# An antibody Fv against a Nonomuraea excisionase family protein

The starting design is an antibody Fv that straddles a helix of its target, an excisionase family DNA binding protein from Nonomuraea (possibly just one domain of it).

Target sequence: MTAPALIHSRRLYRVCEAMRLLSLSRSVIYELIRSGRLRSVTQGRTRLIPASAIDDYIALLEREAS

Starting design: VH: QVQLQQPGAELVKPGASVKLSCKASGYTFTYLRANWVKQRPGQGLEWIGNVSLYYGSTNYNEKFKNKATLTVDTSSSTAYMQLSSLTSDDSAFYYCVRYYGPFTLYWGQGTLVTVSA VL: EIVMTQAAPSVPVTPGESVSISCRSSKSFDSEDDESVVNWFLQRPGQSPQLLIYRTSNRFSGVPDRFSGSGSETAFTLRTSRVEAEDVGVYYCMQNSVDSWTFGSGTKLELK

This is the structural model for those sequences.
């Protein structure tokens, strides 16, 4: 079973945008980042979530559910 | 019950390398980061680095980036740490520390590495 | 790089006494940001460390309610009331950021 890629309007999302895309609270997003389930990058002081990281996280959930 | 299996001890010679393992059992496949921590006998805790079991990506404490190499075998839920060019300063307990859930960390029992001529 | 400082290397106690263990970070942690969190661990003699408190103040499952954590920004405190013999050991604070961990140097709780 393969998770379909989301259609993304951006290549990089702010944390608040990732919260909306994934329907998760800020604290859960950061726990996913700290625990390694969601990749992120930084630019200066800004933490950004690549679109590919969101797709990979969804694929991880699909793999765990199977 | 989550259990992290680490070998109890490794006796190695100076200049050699050793590869330590940390295998998780007793929980659903989670692909969470494995962290490694050094503790010399009677001393404090030093974070070495971590590795993502799903992505294979690593973060290293700068102090250890030329000493430790972190890898994974996702299919067996096993994290590995290779220590190279061993000296007596490397004699220590090495703990594997892994997430069980979003806020939960489990520590292995540690592997005692003894570097002796 | 973030440094976690535990100024007291040891604290002698008598059973039944209340104690507090302090930890200071070199960087201010905005509690509303959640990017860096502070955890507390106990290492009893001869054992591996175990989690006591996560995210500053949350007691881990199975940890007695005499343990509590508090703090914000740069100052963090672990408190244990009515100290028991099983509470002897070394207490470590740790910052857990997105990419790294940093441990404090530890505070040994010793019975007088």
């Amino acid at each position: 079973m393969t998770a379909p890629a989301l259609i993304h309007s951006r290549r990089l999302y702010r944390v608040c945008e990732a919260m909306r895309l994934l329907s998760l609270s800020r604290s859960v997003i950061y726990e996913l980042i700290r625990s390694g389930r969601l990749r992120s990058v930084t630019q200066g002081r800004t933490r950004l979530i690549p679109a590919s990281a969101i797709d990979d996280y969804i694929a991880l959930l699909e793999r765990e559910a199977s | 019950q989550v259990q992290l299996q680490q070998p109890g001890a490794e006796l190695v010679k100076p200049g050699a390398s050793v590869k330590l393992s940390c295998k998780a059992s007793g929980y659903t496949f989670t692909y969470l980061r494995a962290n490694w921590v050094k503790q010399r006998p009677g001393q404090g805790l030093e974070w070495i680095g971590n590795v993502s079991l799903y992505y294979g990506s690593t973060n290293y404490n700068e102090k250890f980036k030329n000493k430790a190499t972190l890898t994974v075998d996702t299919s067996s839920s096993t994290a590995y740490m290779q220590l190279s060019s061993l000296t007596s300063d490397d004699s220590a307990f090495y703990y594997c520390v892994r997430y069980y859930g979003p806020f939960t960390l489990y520590w292995g029992q540690g592997t005692l590495v003894t570097v002796s001529a | 790089e973030i440094v976690m400082t535990q100024a007291a290397p040891s604290v002698p106690v008598t059973p039944g006494e209340s104690v507090s263990i302090s930890c200071r970070s070199s960087k201010s942690f905005d509690s509303e940001d959640d990017e860096s969190v502070v955890n507390w661990f106990l290492q009893r003699p001869g054992q591996s460390p175990q989690l006591l408190i996560y995210r500053t103040s949350n007691r881990f499952s199975g940890v007695p309610d005499r343990f509590s954590g508090s703090g914000s920004e740069t100052a963090f405190t672990l408190r244990t009331s009515r100290v028991e013999a099983e509470d002897v050991g070394v207490y470590y604070c740790m910052q857990n950021s997105v990419d790294s961990w940093t441990f404090g140097s530890g505070t040994k709780l010793e019975l007088k």

Numbering is sequential along each chain. H: and L: mark the binder's heavy and light chains, and target residues have no prefix. Every structure and outcome here is a computed prediction, with no lab measurement behind it.

The heavy chain covers the end of the helix and the loop beyond it. CDR-H3 lies against E31, R34 and S35, while CDR-H1 and CDR-H2 reach from S35 and R37 to L60 on another helix. The light chain meets Y30, I33, R34 and the strand residue R47. Each variant is built on, and compared with, the best design so far, called the template.

## The central helix and R47

L:V98 in CDR-L3 rests against I33 and R47. Does V to T at position L:98 leave binding intact? Yes, predicted binding is essentially untouched, and the template stays. Threonine keeps those contacts, adds Y30 and hydrogen bonds to R47. Its valine-like shape may matter more than its hydroxyl.

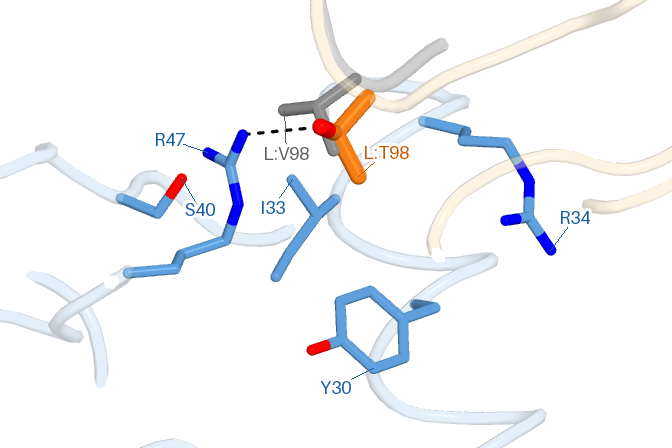
V to T at L:98 near Y30, I33 and R47, with the old side chain gray, the new one orange and target residues blue. Throughout, dashed lines are the polar contacts of just the one model drawn; the discussion ignores those that don't recur across predictions.

H:G101 in CDR-H3 has no steady contact with the target. Where does G to Y at position H:101 land relative to the template? Above it in the prediction, so it becomes the template. The tyrosine lies across E31, L32, S35 and R37, and nearby H:Y99 gains a hydrogen bond to E31. The ring probably covers helix surface that glycine leaves bare.

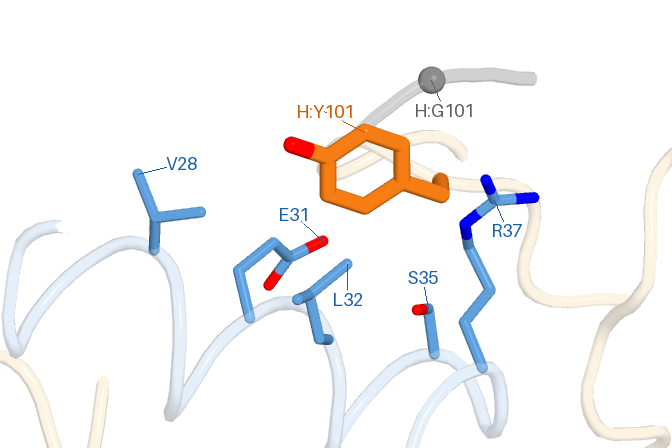
G to Y at H:101, with E31, L32, S35 and R37.

Next come D to G at position L:34, R to K at L:55 and V to P at L:98. L:D34 hydrogen bonds to S27 and, through its backbone, to R34; L:R55 grazes S27; L:V98 touches Y30, I33, R34 and R47. Is the combination deleterious? No, it is predicted to be advantageous, and all three are carried forward. Glycine keeps the backbone bond, lysine takes over bonding to S27, and proline holds I33, R34 and R47. Proline may stiffen the loop, but no single replacement can claim the gain.

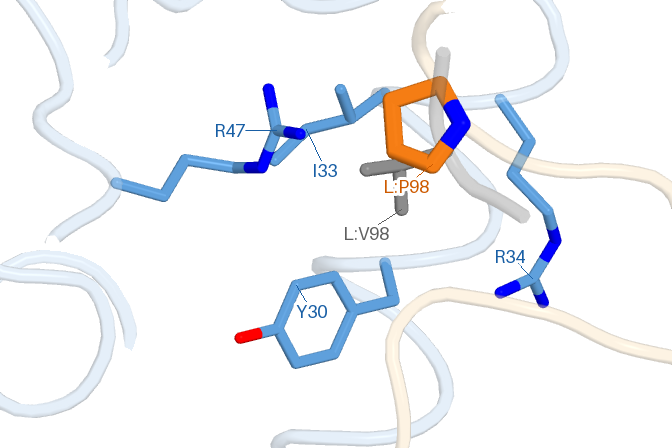
V to P at L:98, with Y30, I33, R34 and R47.

L:D99 forms a salt bridge with R47. Can a variant with D to Y at position L:99 out-bind the template? No, it is predicted to fall far short. Tyrosine leans on R47 and hydrogen bonds to S40, but the salt bridge is gone. A neutral ring seems a poor substitute for a carboxylate beside this arginine.

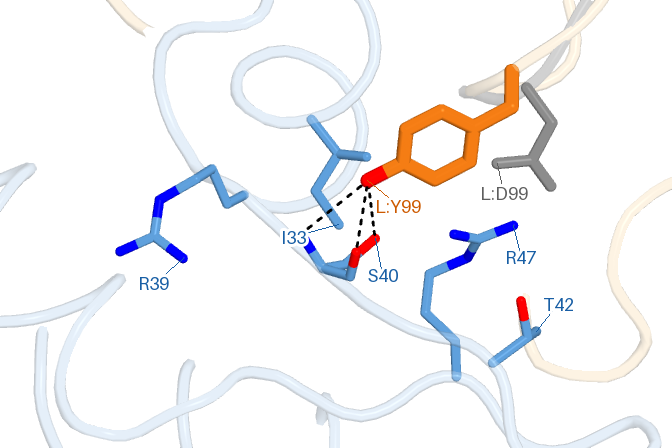
D to Y at L:99, with S40 and R47 among the nearby target residues.

## Both sides of R34

H:Y99 hydrogen bonds to E31 and packs against R34 and S35, L:D33 touches R26, and L:S97 brushes R34. Do Y to S at position H:99, D to Y at L:33 and S to G at L:97 leave binding intact? No, they badly impair modelled binding. The serine hardly reaches the helix, L:Y33 settles on Y30, and H:F103 loses its backbone bond to E31. Losing the H:99 ring is a plausible cause, though it is not tested alone.

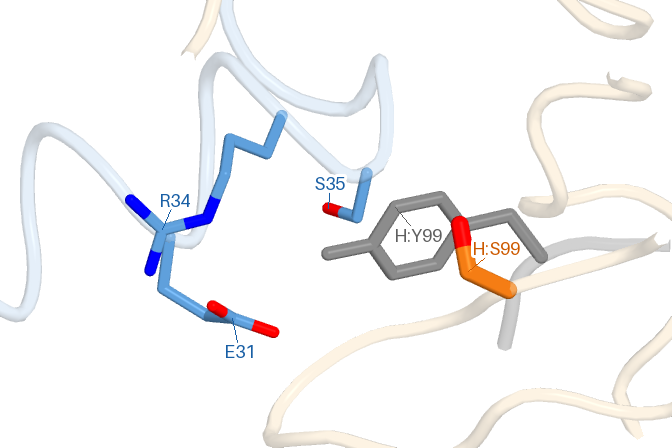
Y to S at H:99, with E31, R34 and S35.

H:L32 skims S35, H:R33 bonds to the R34 backbone and covers S35 and G36, and L:V37 rests on R34. Where do L to Y at position H:32, R to A at H:33 and V to Q at L:37 land? Below the template, by prediction. Tyrosine reaches S35 and R37, alanine makes only a backbone bond to S35, and glutamine stays on R34. H:Y101 loses R37, so the new ring may be displacing a useful contact.

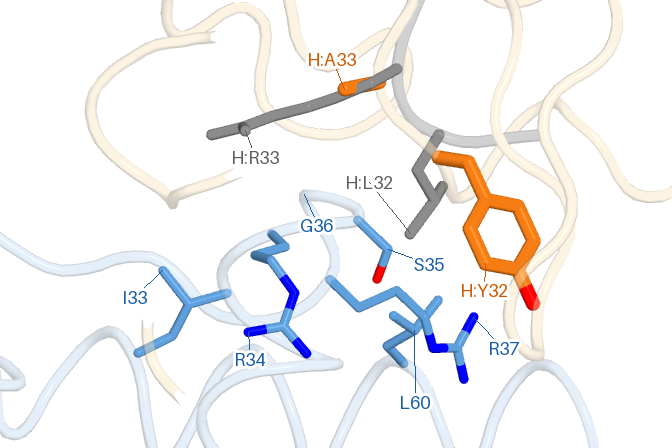
R to A at H:33 and L to Y at H:32, with R34, S35, G36 and R37.

L:E35 and L:D99 both form salt bridges with R47, and L:E35 also touches Y30 and bonds to R34 through its backbone. Are E to I at position L:35 and D to T at L:99 deleterious? Yes, severely so in the model. Isoleucine keeps the backbone bond and packs against Y30, I33 and R47, while threonine finds no steady partner. L:D33 picks up a salt bridge with R47, which apparently cannot make up for the lost acids.

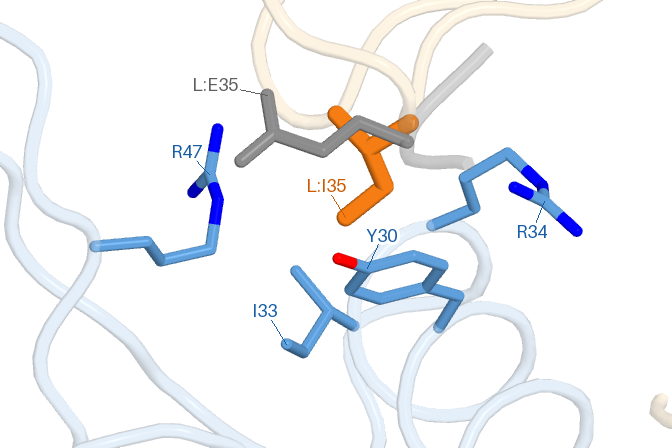
E to I at L:35, with Y30, I33, R34 and R47.

L:S97 only just touches R34. Can S to E at position L:97 out-bind the template? No, its predicted binding falls short. The glutamate makes no steady contact, so an acid near an arginine does not guarantee a salt bridge. The contacts leave the drop largely unexplained.

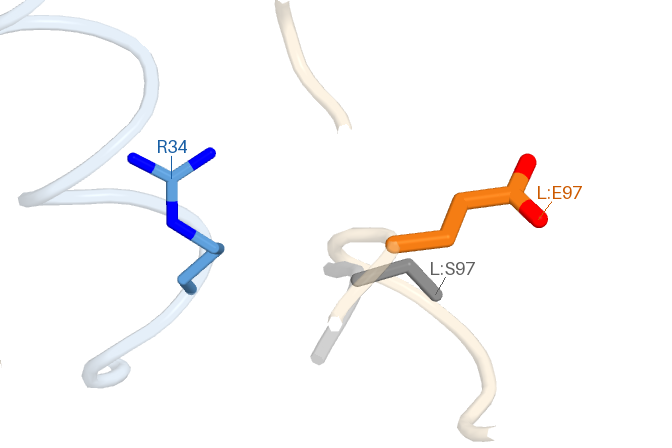
S to E at L:97, with R34.

H:Y101 spans E31, L32, S35 and R37, and L:P98 touches I33, R34 and R47. Do the reversions Y to G at position H:101 and P to V at L:98 leave binding intact? No, they impair it in the prediction. Valine trades R34 for Y30, glycine loses touch with the target, and H:Y99 loses its bond to E31. This mirrors the earlier gain from tyrosine, though valine may contribute.

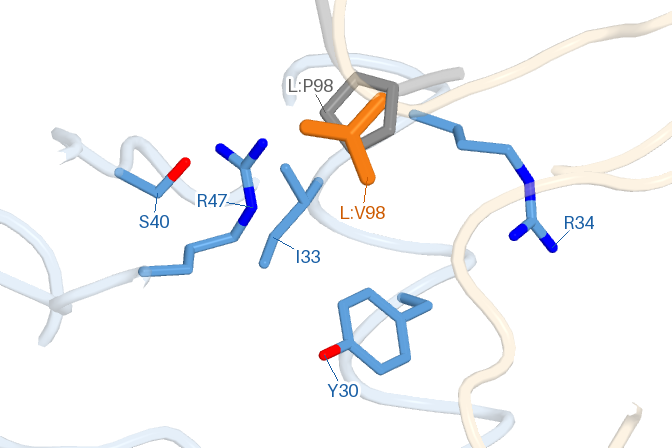
P to V at L:98, with Y30, I33, R34 and R47.

## The heavy chain at the helix end

H:L32 has only a glancing contact with S35, while H:Y101 covers the helix end. Where do L to P at position H:32 and Y to T at H:101 land? Below the template in predicted binding. Proline meets G36 and R37, but threonine holds no steady contact and the bond from H:Y99 to E31 disappears. Threonine is probably too short to stand in for the ring.

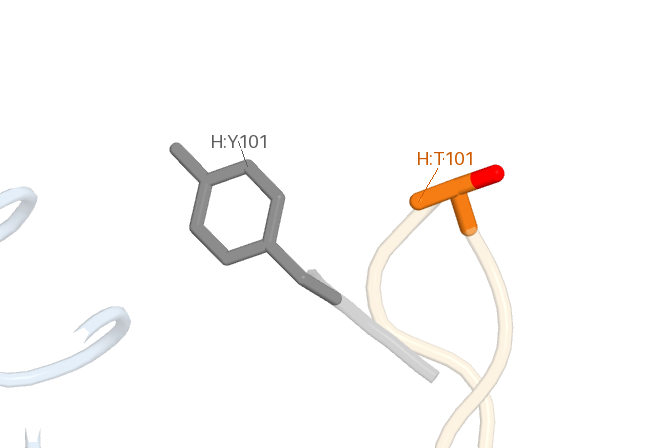
Y to T at H:101, with the old binder laid onto the new pose and no target residue close enough to draw.

H:R33 bonds to the R34 backbone, H:Y101 lies over L32 and S35, and H:P102 grazes E31. Are R to M at position H:33, Y to G at H:101 and P to I at H:102 deleterious? Yes, the predicted loss is large. Methionine stays on S35 and G36, glycine hardly touches S35, and isoleucine moves onto L32 and S35. H:Y99 and H:F103 both lose their bonds to E31, suggesting that CDR-H3 has shifted.

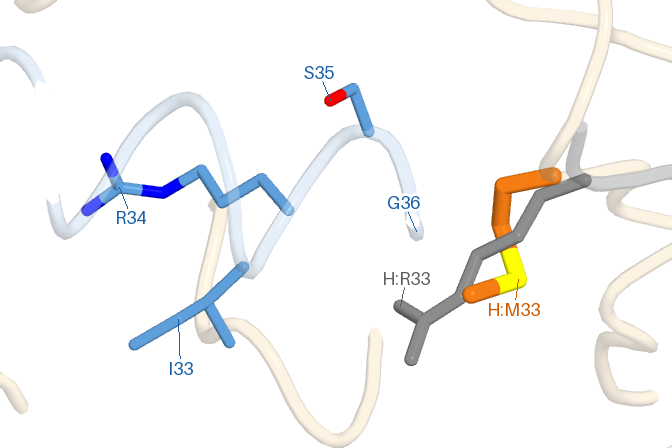
R to M at H:33, with R34, S35 and G36.

Besides its bond to R34, H:R33 covers S35 and G36, while L:G34 bonds to R34 through its backbone. Can R to Q at position H:33 with G to D at L:34 out-bind the template? Yes, it is predicted to, and both replacements join the template. Both bonds survive, and glutamine still touches S35. The contacts do not explain the gain, but each replacement makes the binder less positive, which may suit this arginine-rich surface.

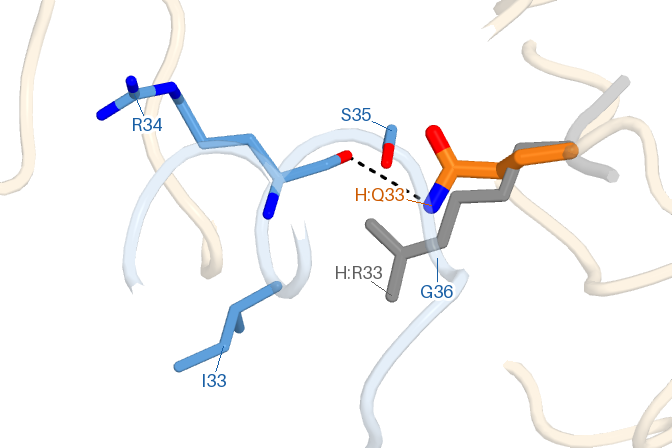
R to Q at H:33, with R34, S35 and G36.

H:Q33 now holds the R34 backbone and S35, H:Y101 spans E31 to R37, and L:S97 brushes R34. Do Q to A at position H:33, Y to G at H:101 and S to I at L:97 leave binding intact? No, computed binding is impaired. Alanine bonds to S35 through its backbone, while glycine and isoleucine merely graze E31 and R47, respectively. H:Y99 lets go of E31, plausibly because the neighboring ring is missing.

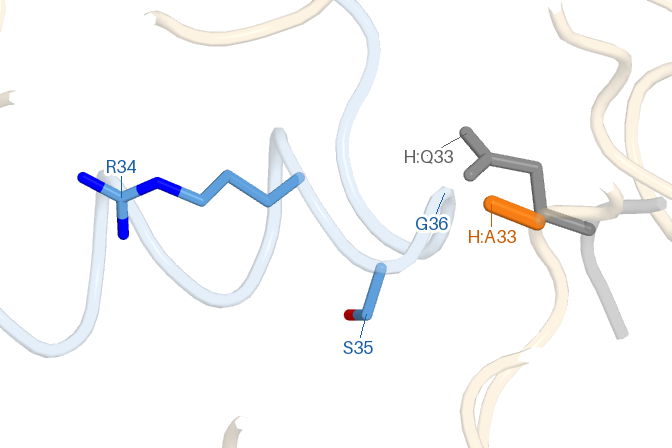
Q to A at H:33, with R34, S35 and G36.

## The L60 patch and the E31 face

H:Y54 in CDR-H2 packs against L60. Where does Y to L at position H:54 land? On par in the prediction, so tyrosine stays. Leucine makes the same contact, suggesting that a nonpolar surface is enough here.

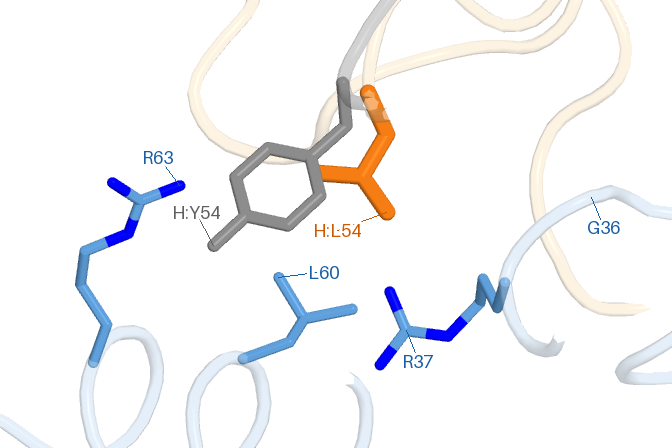
Y to L at H:54, with L60 and R63.

H:Q33 bonds to the R34 backbone, H:Y101 covers the helix end, and L:K55 bonds to S27. Are Q to R at position H:33, Y to G at H:101 and K to R at L:55 deleterious? Yes, strongly, according to the model. H:R33 bonds to the backbones of I33 and R34, but glycine hardly reaches S35, L:R55 gives up S27, and CDR-H3 loosens its hold on E31. All three undo parts of earlier gains, so the cost may be shared.

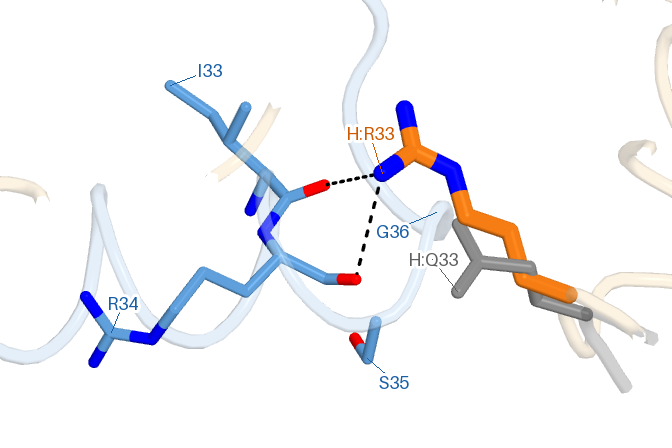
Q to R at H:33, with I33, R34, S35 and G36.

H:Y31 has no steady contact at this stage, H:Y101 sits on the helix, and H:F103 touches E31 and bonds to it through the backbone. Can Y to A at position H:31, Y to R at H:101 and F to Y at H:103 out-bind the template? No, the variant is expected to fall short. H:Y103 preserves the E31 contacts, but neither alanine nor arginine engages the target, and H:Y99 loses E31. Length alone does not seem sufficient at H:101.

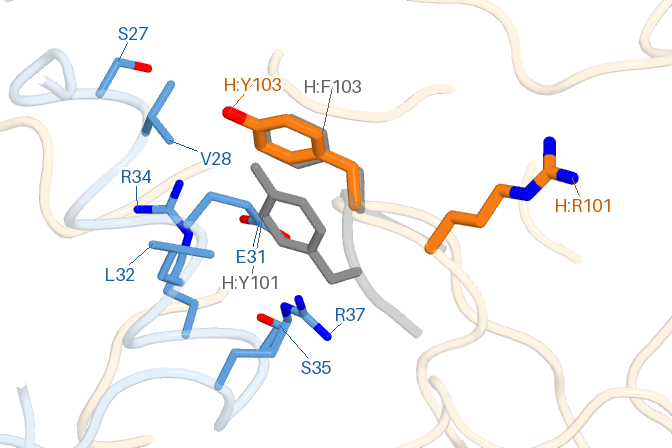
F to Y at H:103 and Y to R at H:101, with E31, L32, S35 and R37.

H:Q33 and H:Y101 both touch S35, and L:N96 skims R34. Do Q to K at position H:33, Y to G at H:101 and N to S at L:96 leave binding intact? No, predicted binding weakens. Lysine bonds to the backbones of I33 and S35, serine still skims R34, and glycine has no steady contact. L:K55 gains a salt bridge with E31, but H:Y99 and H:F103 lose their bonds to it, which probably outweighs that gain.

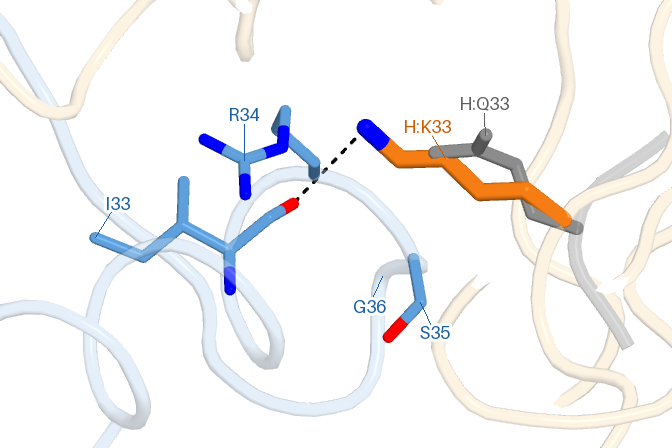
Q to K at H:33, with I33, S35 and G36.

Neither H:Y31 nor H:L32 steadily touches the target in the template. Where do Y to R at position H:31 and L to Y at H:32 land? On par in predicted binding, and neither is kept. The arginine sits near the like-charged R63 and the tyrosine finds no partner, while L:E35 gains a hydrogen bond to Y30. These heavy-chain positions appear peripheral.

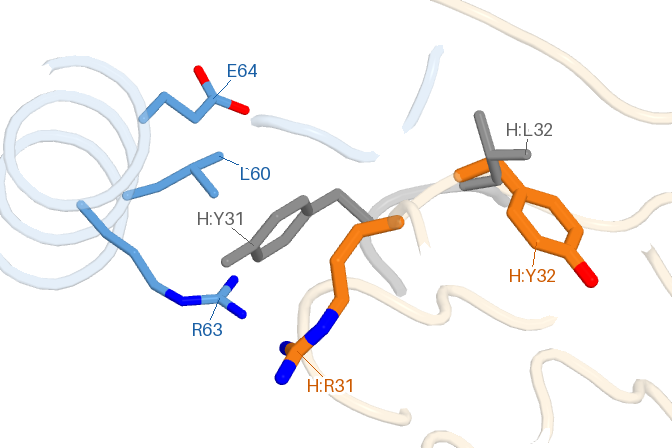
Y to R at H:31 and L to Y at H:32, with L60, R63 and E64.

## The interface as a whole

The best design overall is the template that emerges from R to Q at H:33 and G to D at L:34: VH: QVQLQQPGAELVKPGASVKLSCKASGYTFTYLQANWVKQRPGQGLEWIGNVSLYYGSTNYNEKFKNKATLTVDTSSSTAYMQLSSLTSDDSAFYYCVRYYYPFTLYWGQGTLVTVSA VL: EIVMTQAAPSVPVTPGESVSISCRSSKSFDSEDDESVVNWFLQRPGQSPQLLIYKTSNRFSGVPDRFSGSGSETAFTLRTSRVEAEDVGVYYCMQNSPDSWTFGSGTKLELK

It differs from the start at H:Q33, H:Y101, L:K55 and L:P98. It is predicted to bind far better, and its modelled interface is confident.

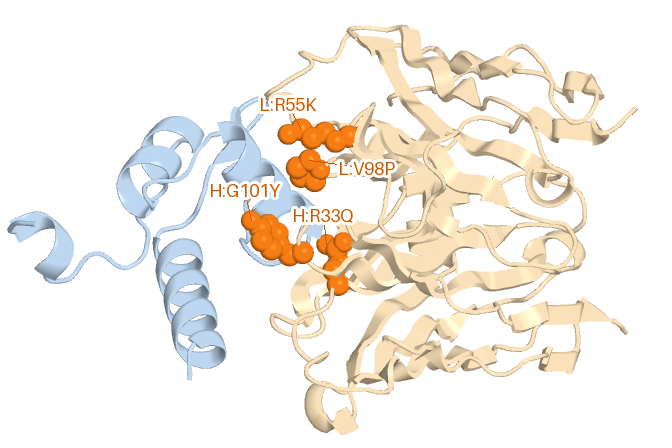
The final complex, with the target pale blue, the binder pale orange and side chains that differ from the start as orange spheres.

The predictions favor aromatic cover on the central helix and acids beside R47. Tyrosine at H:101 has direct support, lying across E31, L32, S35 and R37 while H:Y99 and the H:F103 backbone bond to E31. Aspartate at L:99 also has direct support, and shares R47 with L:E35.

Around that core, the favored design has a neutral, polar H:Q33 at the R34 backbone, a compact L:P98 against I33 and L:K55 at S27, though each arrives with other replacements. H:Y55 stays on R37, R39 and D56 and is never varied. Tyrosine or leucine serves at H:54, and H:31 and H:32 show some latitude.

The predictions argue against removing the rings at H:99 or H:101, trading the acids at R47 for neutral side chains, and placing glutamate at L:97. New contacts elsewhere do not appear to repay a lost hold on E31 or R47.